Q: Let's walk through a nanobody, 122 residues long, modelled against a bacterial DUF3489 domain-containing protein. Numbers run straight along each chain.
Target sequence: MRIYVIGNDGITLCREPLATVTEGEIAVTSKEELQAAPLSGKRLLALWNALPGVEKRKKVGDRAVLIDELWSAIEALPDPEPEPDPESEPDAKRPSKQDAVIAMLRRPEGATVHEVASAMGSQRHTVRGLFSGTLKKKLGLTLASAQEERGRVYRIAEPATA
Starting nanobody: QVQLVESGGGLVQAGASLRLSCAASGSPIFAYNGRMGWYRQAPGKQRELVAAIRSRGGSTNYADSVKGRFTISRDRAKNMVYLQMNSLKPEDTAVYYCNFRNRGLIGNINSWGQGTQVTVSS

Here is the predicted structure of the unmutated complex.
């Protein structure tokens, strides 16, 4: 059973009968119910413009056509994946300061020592030790650096392949 | 829009029990294919998962530190989630938060309660 719960700026898929819906939300199970629903043209247009990959529109146009197109696009959306299960272990790997630093250095913009120190709440010499001791020596990561307007920017270089 | 309100916290001695409640309003959270969870945050620490239950099917997940002591459960008719906390330890002292997550076709729900304090004294 597929029930589309239409809010102001989103659509939720519900697979069980609803006793109630939140005020301002509308539950529909078919295009005919969408056509009959008390949705303004502006609200229908907003839902259209919230769809991924559509050409945005400024005008409602023909209401029946907009509803036909909207319904077809909604039915073509893949069912959302369920929320993933959370980690079951409380000591399971959480992002450490080390992991957060590695993530910063893998970004296309990289990071300066100052930016990393600010993010870690650490002094710059601690960050430099992390770069040389842990990232380079212990983990074997290759750090590249270049001088940029905001200072010397470090990045984790991806291994080159032939 | 889903609103969550926690209750049942308090001050207890080690070895005692507490039952936390999370009341959901606005929408029937168990009609969605989402997940309810209890999280906790001690002073100076990051928020961590305690227990979770799926809205559909009711499968559960627990942090290792609470397995065998804590039980998450639900009441679909009352739109409620519970956390039964037995054999409480001082390490369980934290603010406990209820969370609801659901992935929509367009847009996602991620709602948090304001939290309830649990304090366990030696």
């Amino acid at each position: 059973m597929r029930i589309y719960v239409i809010g102001n700026d989103g659509i939720t898929l519900c697979r069980e009968p609803l006793a109630t819906v939140t005020e301002g939300e509308i539950a529909v199970t078919s295009k005919e119910e969408l056509q009959a629903a008390p949705l303004s043209g502006k609200r229908l247009l907003a839902l259209w413009n919230a769809l991924p990959g559509v050409e945005k529109r400024k005008k409602v146009g023909d209401r029946a056509v907009l509803i036909d197109e909207l319904w077809s696009a909604i039915e073509a959306l893949p069912d959302p994946e369920p929320e993933p299960d959370p980690e079951s272990e409380p000591d399971a790997k959480r992002p450490s300061k080390q992991d957060a630093v590695i993530a910063m250095l893998r970004r296309p913009e990289g990071a300066t020592v100052h930016e990393v120190a600010s993010a870690m709440g650490s002094q710059r010499h601690t960050v430099r030790g992390l770069f040389s001791g842990t990232l380079k020596k212990k983990l074997g990561l290759t750090l590249a650096s270049a001088q940029e307007e905001r200072g010397r920017v470090y990045r984790i270089a991806e291994p080159a392949t032939a | 829009q889903v609103q969550l309100v926690e209750s049942g916290g308090g001050l207890v001695q080690a070895g005692a029990s507490l039952r936390l409640s999370c009341a959901a309003s606005g929408s029937p959270i168990f009609a969605y294919n989402g997940r309810m969870g209890w999280y906790r945050q001690a002073p100076g620490k990051q928020r961590e998962l305690v227990a979770a239950i799926r809205s559909r099917g009711g499968s559960t997940n627990y942090a290792d530190s609470v397995k065998g002591r804590f039980t998450i459960s639900r009441d679909r008719a009352k739109n409620m989630v519970y956390l039964q906390m037995n054999s409480l330890k001082p390490e369980d002292t934290a603010v406990y938060y209820c969370n609801f997550r659901n992935r929509g076709l367009i847009g996602n729900i991620n709602s948090w309660g304001q939290g309830t304090q649990v304090t366990v004294s030696s």
How does it sit?

A: All three CDR loops take part. CDR1 lies by the target's strand residues T12 and C14 and the loop around L18 to T22. CDR2 and R35 reach the acidic, proline-rich stretch from P80 to P86, where binder R54 pairs with target D85. In CDR3, L105 sits in a nonpolar patch of Y4, I11, L13, L77 and P80, while R101 and R103 face E81 and E83. Nothing here is a bench result: the poses and every stated effect on binding come from a structure prediction model. This starting design is the first reference.

Q: Step 1 makes two mutations, R to M at position 54 in CDR2 and L to T at position 105 in CDR3. What happens?

A: Computed binding goes down sharply, so the reference stays. R54 gives up a salt bridge with D85 and L105 its nonpolar packing, and the model offers no reliable pose to show what replaces them. Threonine is smaller and more polar than leucine, which probably suits that patch less, but the two mutations can't be separated.

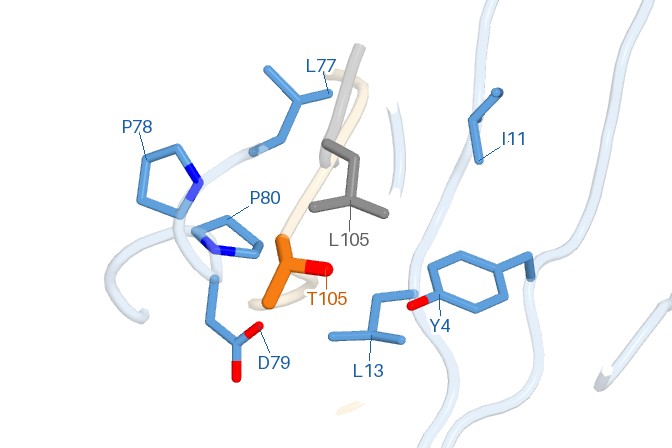
L to T at position 105 of the binder, old side chain gray and new one orange, with target residues Y4, I11, L13, L77 and P80 in blue. Here and below, any dashes link polar atoms that lie close in one sampled model; only those that persist from model to model count as bonds in the text.

Q: Step 2 changes A to G at position 31 in CDR1, plus N to L at position 102 and G to P at position 107, both in CDR3. And this one?

A: The trio is predicted to be very damaging, and the reference stands. In the reference, A31 and N102 only graze the target and G107 has no lasting contact. Those contacts don't explain so large a drop, and the new pose is too uncertain to help.

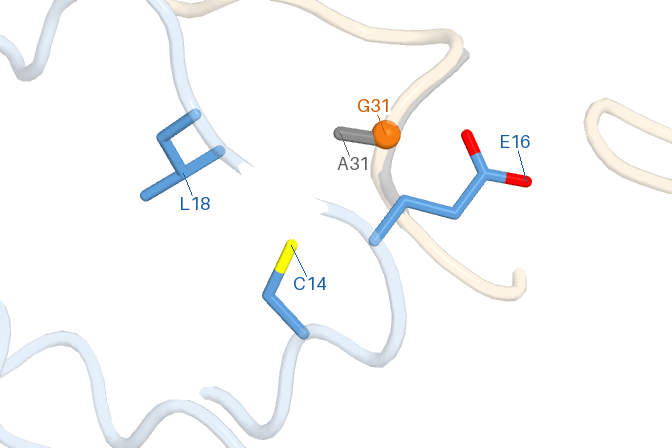
A to G at position 31, laid onto the earlier pose near target residues C14, E16 and L18.

Q: Step 3 pairs R to V at position 35, in CDR1, with G to I at position 104, in CDR3. How does it fare?

A: It underperforms the reference in silico and is dropped. R35 packs on target E83 and P86 and hydrogen-bonds to the backbone of P84. Valine is shorter and uncharged and can't make that bond, which may contribute. I104 could matter too, and the pose isn't dependable enough to tell.

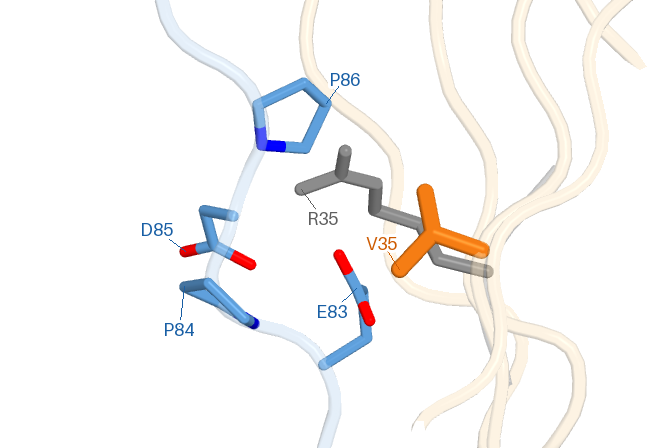
R to V at position 35, with target residues E83, P84, D85 and P86.

Q: Step 4 has Y to H at position 32 in CDR1 and A to N at position 52 in CDR2. Does the model mind?

A: Hardly: the pair is predicted to be tolerated, with binding about level, so the reference is kept. H32 still packs on T12 and C14, and N52 still packs on P86. Binder A31 gains contacts with C14 and R15, while N61 loses P86. Histidine is also aromatic, which may be why it stands in for tyrosine here.

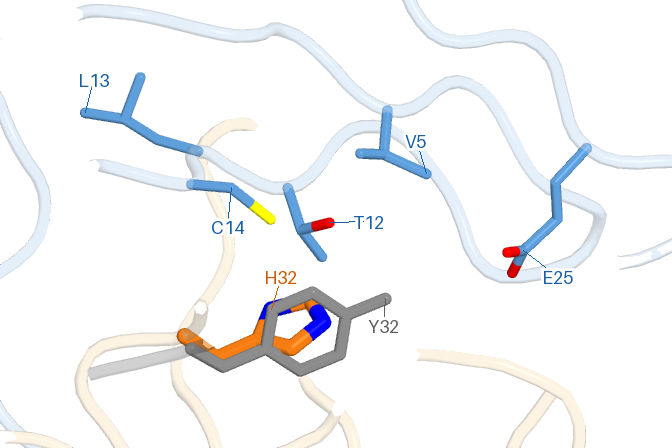
Y to H at position 32, with target residues V5, T12, L13, C14 and E25.

Q: Step 5 takes R to K at position 56 in CDR2 and N to L at position 102 in CDR3. What does the model say?

A: The pair is predicted to be advantageous and becomes the new reference. K56 keeps the salt bridge with target E16 but no longer crowds R15, a like charge. L102 now packs on T12, which N102 merely brushed. Leucine's nonpolar side chain probably helps that packing, though the gain belongs to the pair.

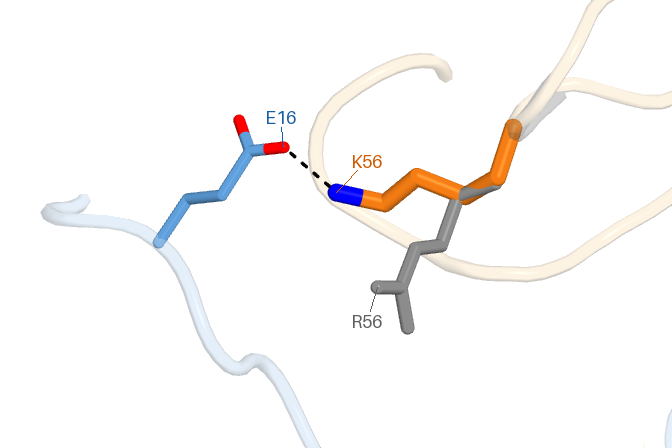
R to K at position 56, beside target residue E16.

Q: On that new reference, step 6 mutates G to N at position 26 in CDR1, and L to G at 105 and G to L at 107 in CDR3. The result?

A: Computed binding falls steeply, and the reference holds. G26 bonds to T22 through its backbone, and L105 packs on Y4, I11 and L77. Glycine has no side chain to fill that patch, a likely part of the loss. With three changes and no trustworthy pose, the blame stays shared.

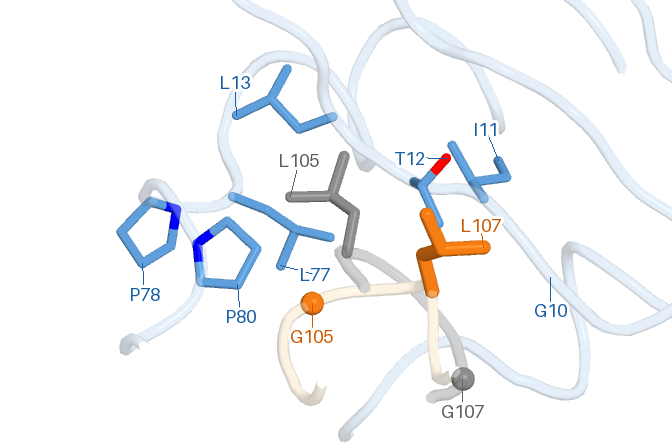
L to G at position 105 and G to L at position 107, laid onto the earlier pose near target residues I11, L13, L77 and P80.

Q: Step 7 tries R to Q at position 54 and G to F at position 57, both in CDR2. Better or worse?

A: Worse, by a plain margin in the predictions, so neither is carried forward. Q54 keeps the hydrogen bond to the backbone of E83, but its link to D85 is now a hydrogen bond rather than a salt bridge. Losing the positive charge beside an acid probably costs something. Position 57 has no steady contact before or after, so its part is unclear.

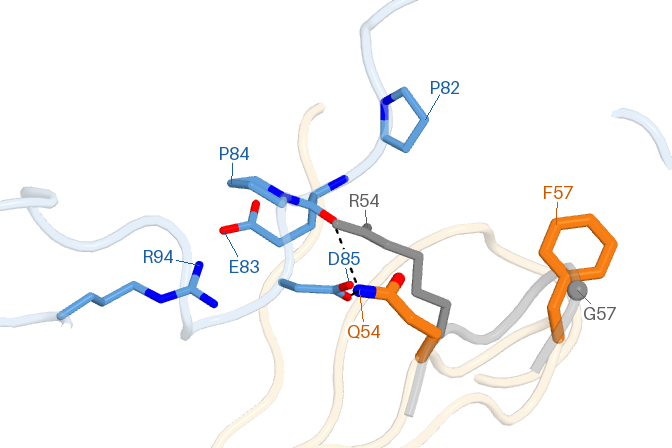
R to Q at position 54 and G to F at position 57, with target residues E83, P84 and D85.

Q: Step 8 makes L to P at position 105 and G to F at position 107, both in CDR3. What then?

A: The pair is predicted to be heavily damaging, and the reference remains. Proline is smaller than leucine and probably fills the patch of Y4, I11 and L77 less well. F107 adds bulk where glycine touches nothing steadily, and the model can't place the result with confidence.

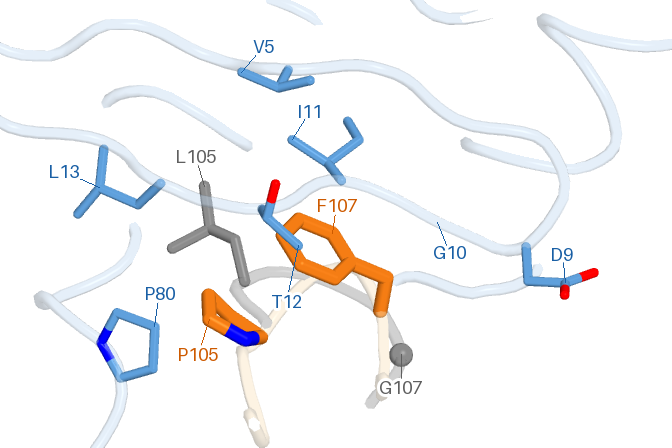
L to P at position 105 and G to F at position 107, laid onto the earlier pose near target residues D9, I11, L13 and P80.

Q: Step 9 combines A to S at position 31, G to R at position 57 and L to F at position 105. How does that go?

A: It underperforms by a wide margin in silico and is set aside. Phenylalanine is nonpolar, like leucine, but larger, so it may not fit the same space. That is only a suspicion, since S31 and R57 arrive with it and no clear pose emerges.

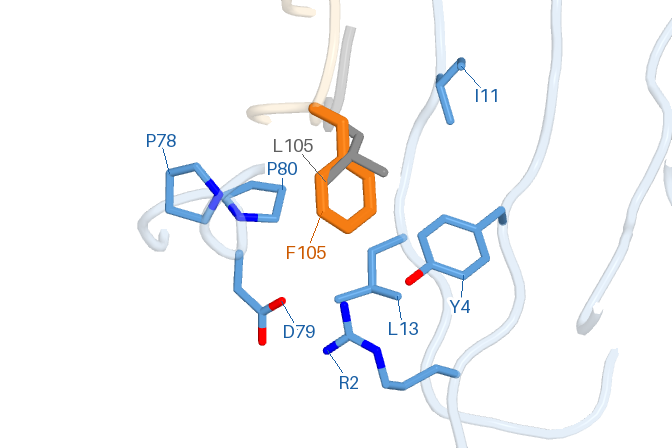
L to F at position 105, with target residues Y4, I11, L13 and P80.

Q: Step 10 swaps R to L at position 35 in CDR1 and S to R at position 59 in CDR2. Any effect?

A: Almost none overall: computed binding is about unchanged, and the reference stays as it is. L35 keeps its packing on P86 but loses E83 and the bond to P84's backbone. R59, meanwhile, forms a salt bridge with D85. That new charge pair may offset what position 35 gives up.

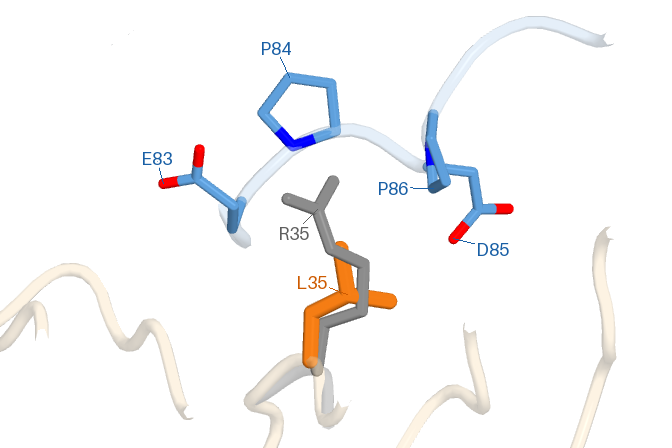
R to L at position 35, with target residues E83, P84, D85 and P86.

Q: Step 11 puts P to K at position 28 and Y to E at position 32, both in CDR1. What does that do?

A: Computed binding goes up, and this becomes the reference. K28 packs on V5 and T12 and forms salt bridges with D9 and E25. E32 gives up tyrosine's packing on the strands for a salt bridge with R15. Both new charges face opposite ones, a plausible source of the gain. The pose also shifts, and K56 loses its salt bridge with E16.

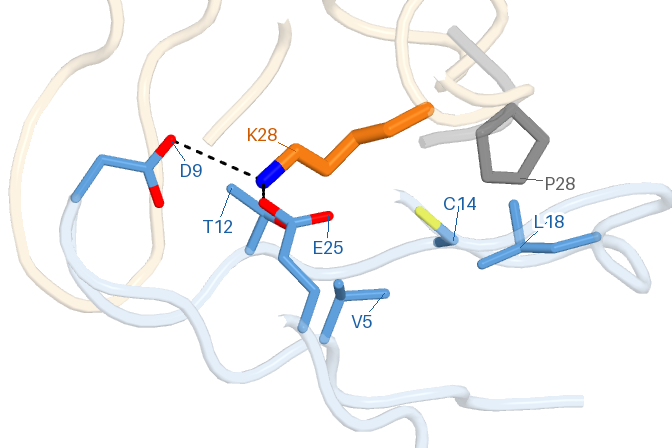
P to K at position 28, with target residues V5, D9, T12 and E25.

Q: From there, step 12 makes A to S at position 31, N to D at position 61 and R to T at position 103. Does it hold up?

A: No, the predicted loss is large, and the reference is unchanged. D61 still packs on P86 but sits near D85, a like charge. T103 hydrogen-bonds to E83 and packs on P80, yet loses R103's packing on E81 and P84. Making the binder less positive beside an acidic stretch probably hurts, though S31 and a shifted pose also play in.

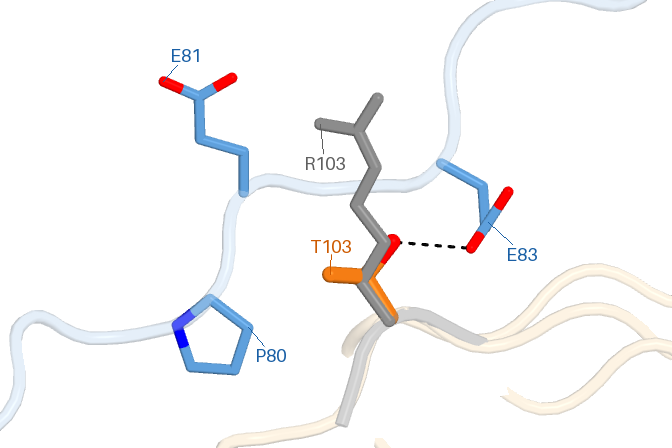
R to T at position 103, with target residues P80, E81 and E83.

Q: Step 13 changes G to N at position 107 and I to Y at position 109, both in CDR3. Your reading?

A: The pair is predicted to be damaging, so the reference stands. N107 gains a hydrogen bond to the backbone of D9, but Y109 only skims the residues from D9 to T12, where I109 packs on D9 and T12. Tyrosine's larger, more polar side chain may fit less well. Contacts from S25 and S27 to the T20 and T22 region vanish as well.

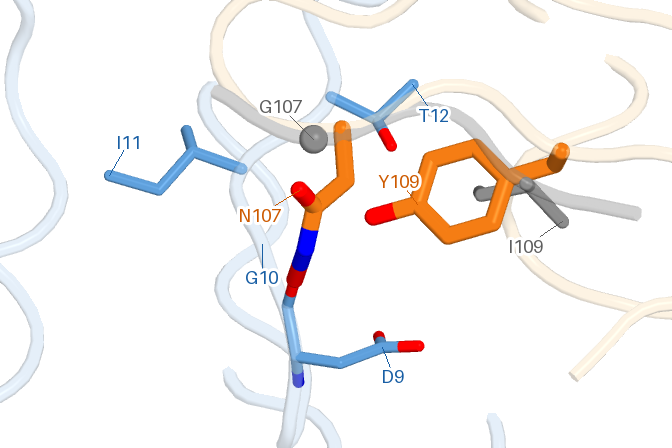
G to N at position 107 and I to Y at position 109, with target residues D9, G10, I11 and T12.

Q: Step 14 has S to D at position 27 in CDR1 and L to N at position 105 in CDR3. How does it compare?

A: It falls short of the reference in silico and is not kept. D27 retains much of S27's bonding around A19 and T20. N105 keeps the backbone bond with I11 and the packing on P80, and gains a bond to L13's backbone, but drops its packing on Y4, I11, L13 and L77. A polar side chain probably suits that patch poorly.

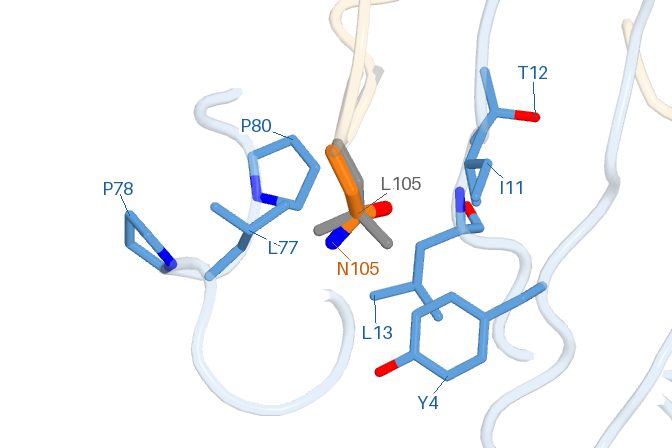
L to N at position 105, with target residues Y4, I11, L13, L77 and P80.

Q: Step 15 brings A to M at position 52, L to F at position 102 and G to N at position 107. The outcome?

A: Computed binding drops a long way, and the reference is retained. A52 lightly touches P86, L102 packs on T12 and G107 brushes D9. Methionine and phenylalanine are both larger than what they replace and may crowd the interface, but without a dependable pose that stays a guess.

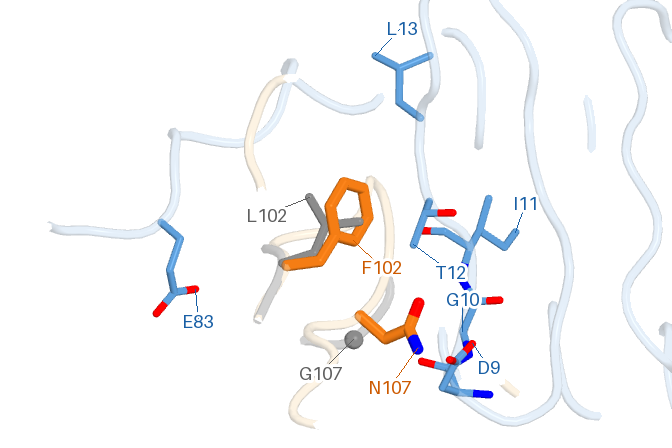
L to F at position 102 and G to N at position 107, laid onto the earlier pose near target residues D9, I11, T12 and E83.

Q: Step 16 makes K to L at position 28, E to Y at position 32 and G to N at position 104. What comes of it?

A: The trio outperforms the reference in silico and replaces it. L28 loses the salt bridges with D9 and E25 but still packs on V5 and T12. Y32, the starting residue again, packs on L13 and R15 and bonds to P80's backbone. N104 bonds to D9's backbone and packs on I11 and T12. Leucine's nonpolar character probably suits V5, but the pose shifts and the credit is shared.

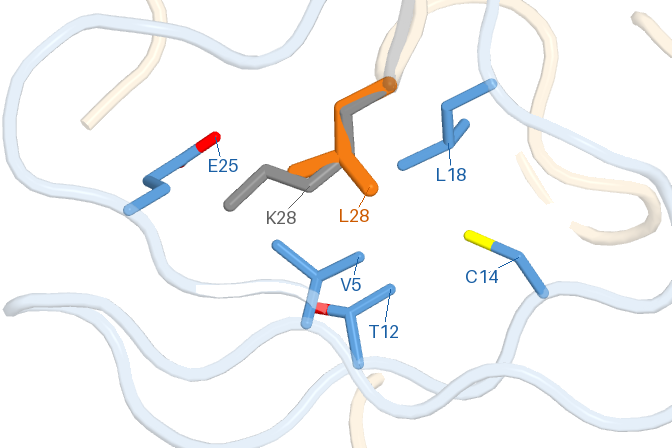
K to L at position 28, with target residues V5, T12, L18 and E25.

Q: So which design ends up on top?

A: The one from step 16, predicted to bind far better than the start. It differs at four positions: L28, K56, L102 and N104.
Final nanobody: QVQLVESGGGLVQAGASLRLSCAASGSLIFAYNGRMGWYRQAPGKQRELVAAIRSKGGSTNYADSVKGRFTISRDRAKNMVYLQMNSLKPEDTAVYYCNFRLRNLIGNINSWGQGTQVTVSS

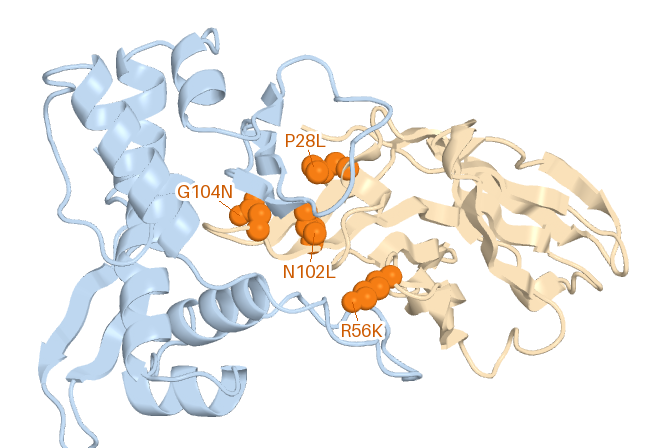
The whole final complex, target pale blue and binder pale orange, with the side chains that differ from the start as orange spheres.

Q: What does this target want from a binder?

A: The predictions favor a nonpolar anchor at 105. Leucine packs against Y4, I11 and L77, and T, G, P, F and N all appear in losing steps, though never alone. They also favor positive charge facing the acidic stretch: R54 for D85 and R103 for E81. Position 35 is less strict, since leucine is tolerated alongside R59.

Around the strands, position 28 accepts lysine or leucine, and position 32 accepts tyrosine, histidine or glutamate, each judged in company. Leucine at 102 and asparagine at 104 sit in the final design, but L102 also appears in a losing trio, so context matters. Lysine at 56 keeps a positive charge there.

What to avoid, more tentatively: replacing G107, changing A31, adding negative charge near D85, and putting bulk at 52 or 102. Every such change tried sits in a losing combination, so each is a caution rather than a proven rule.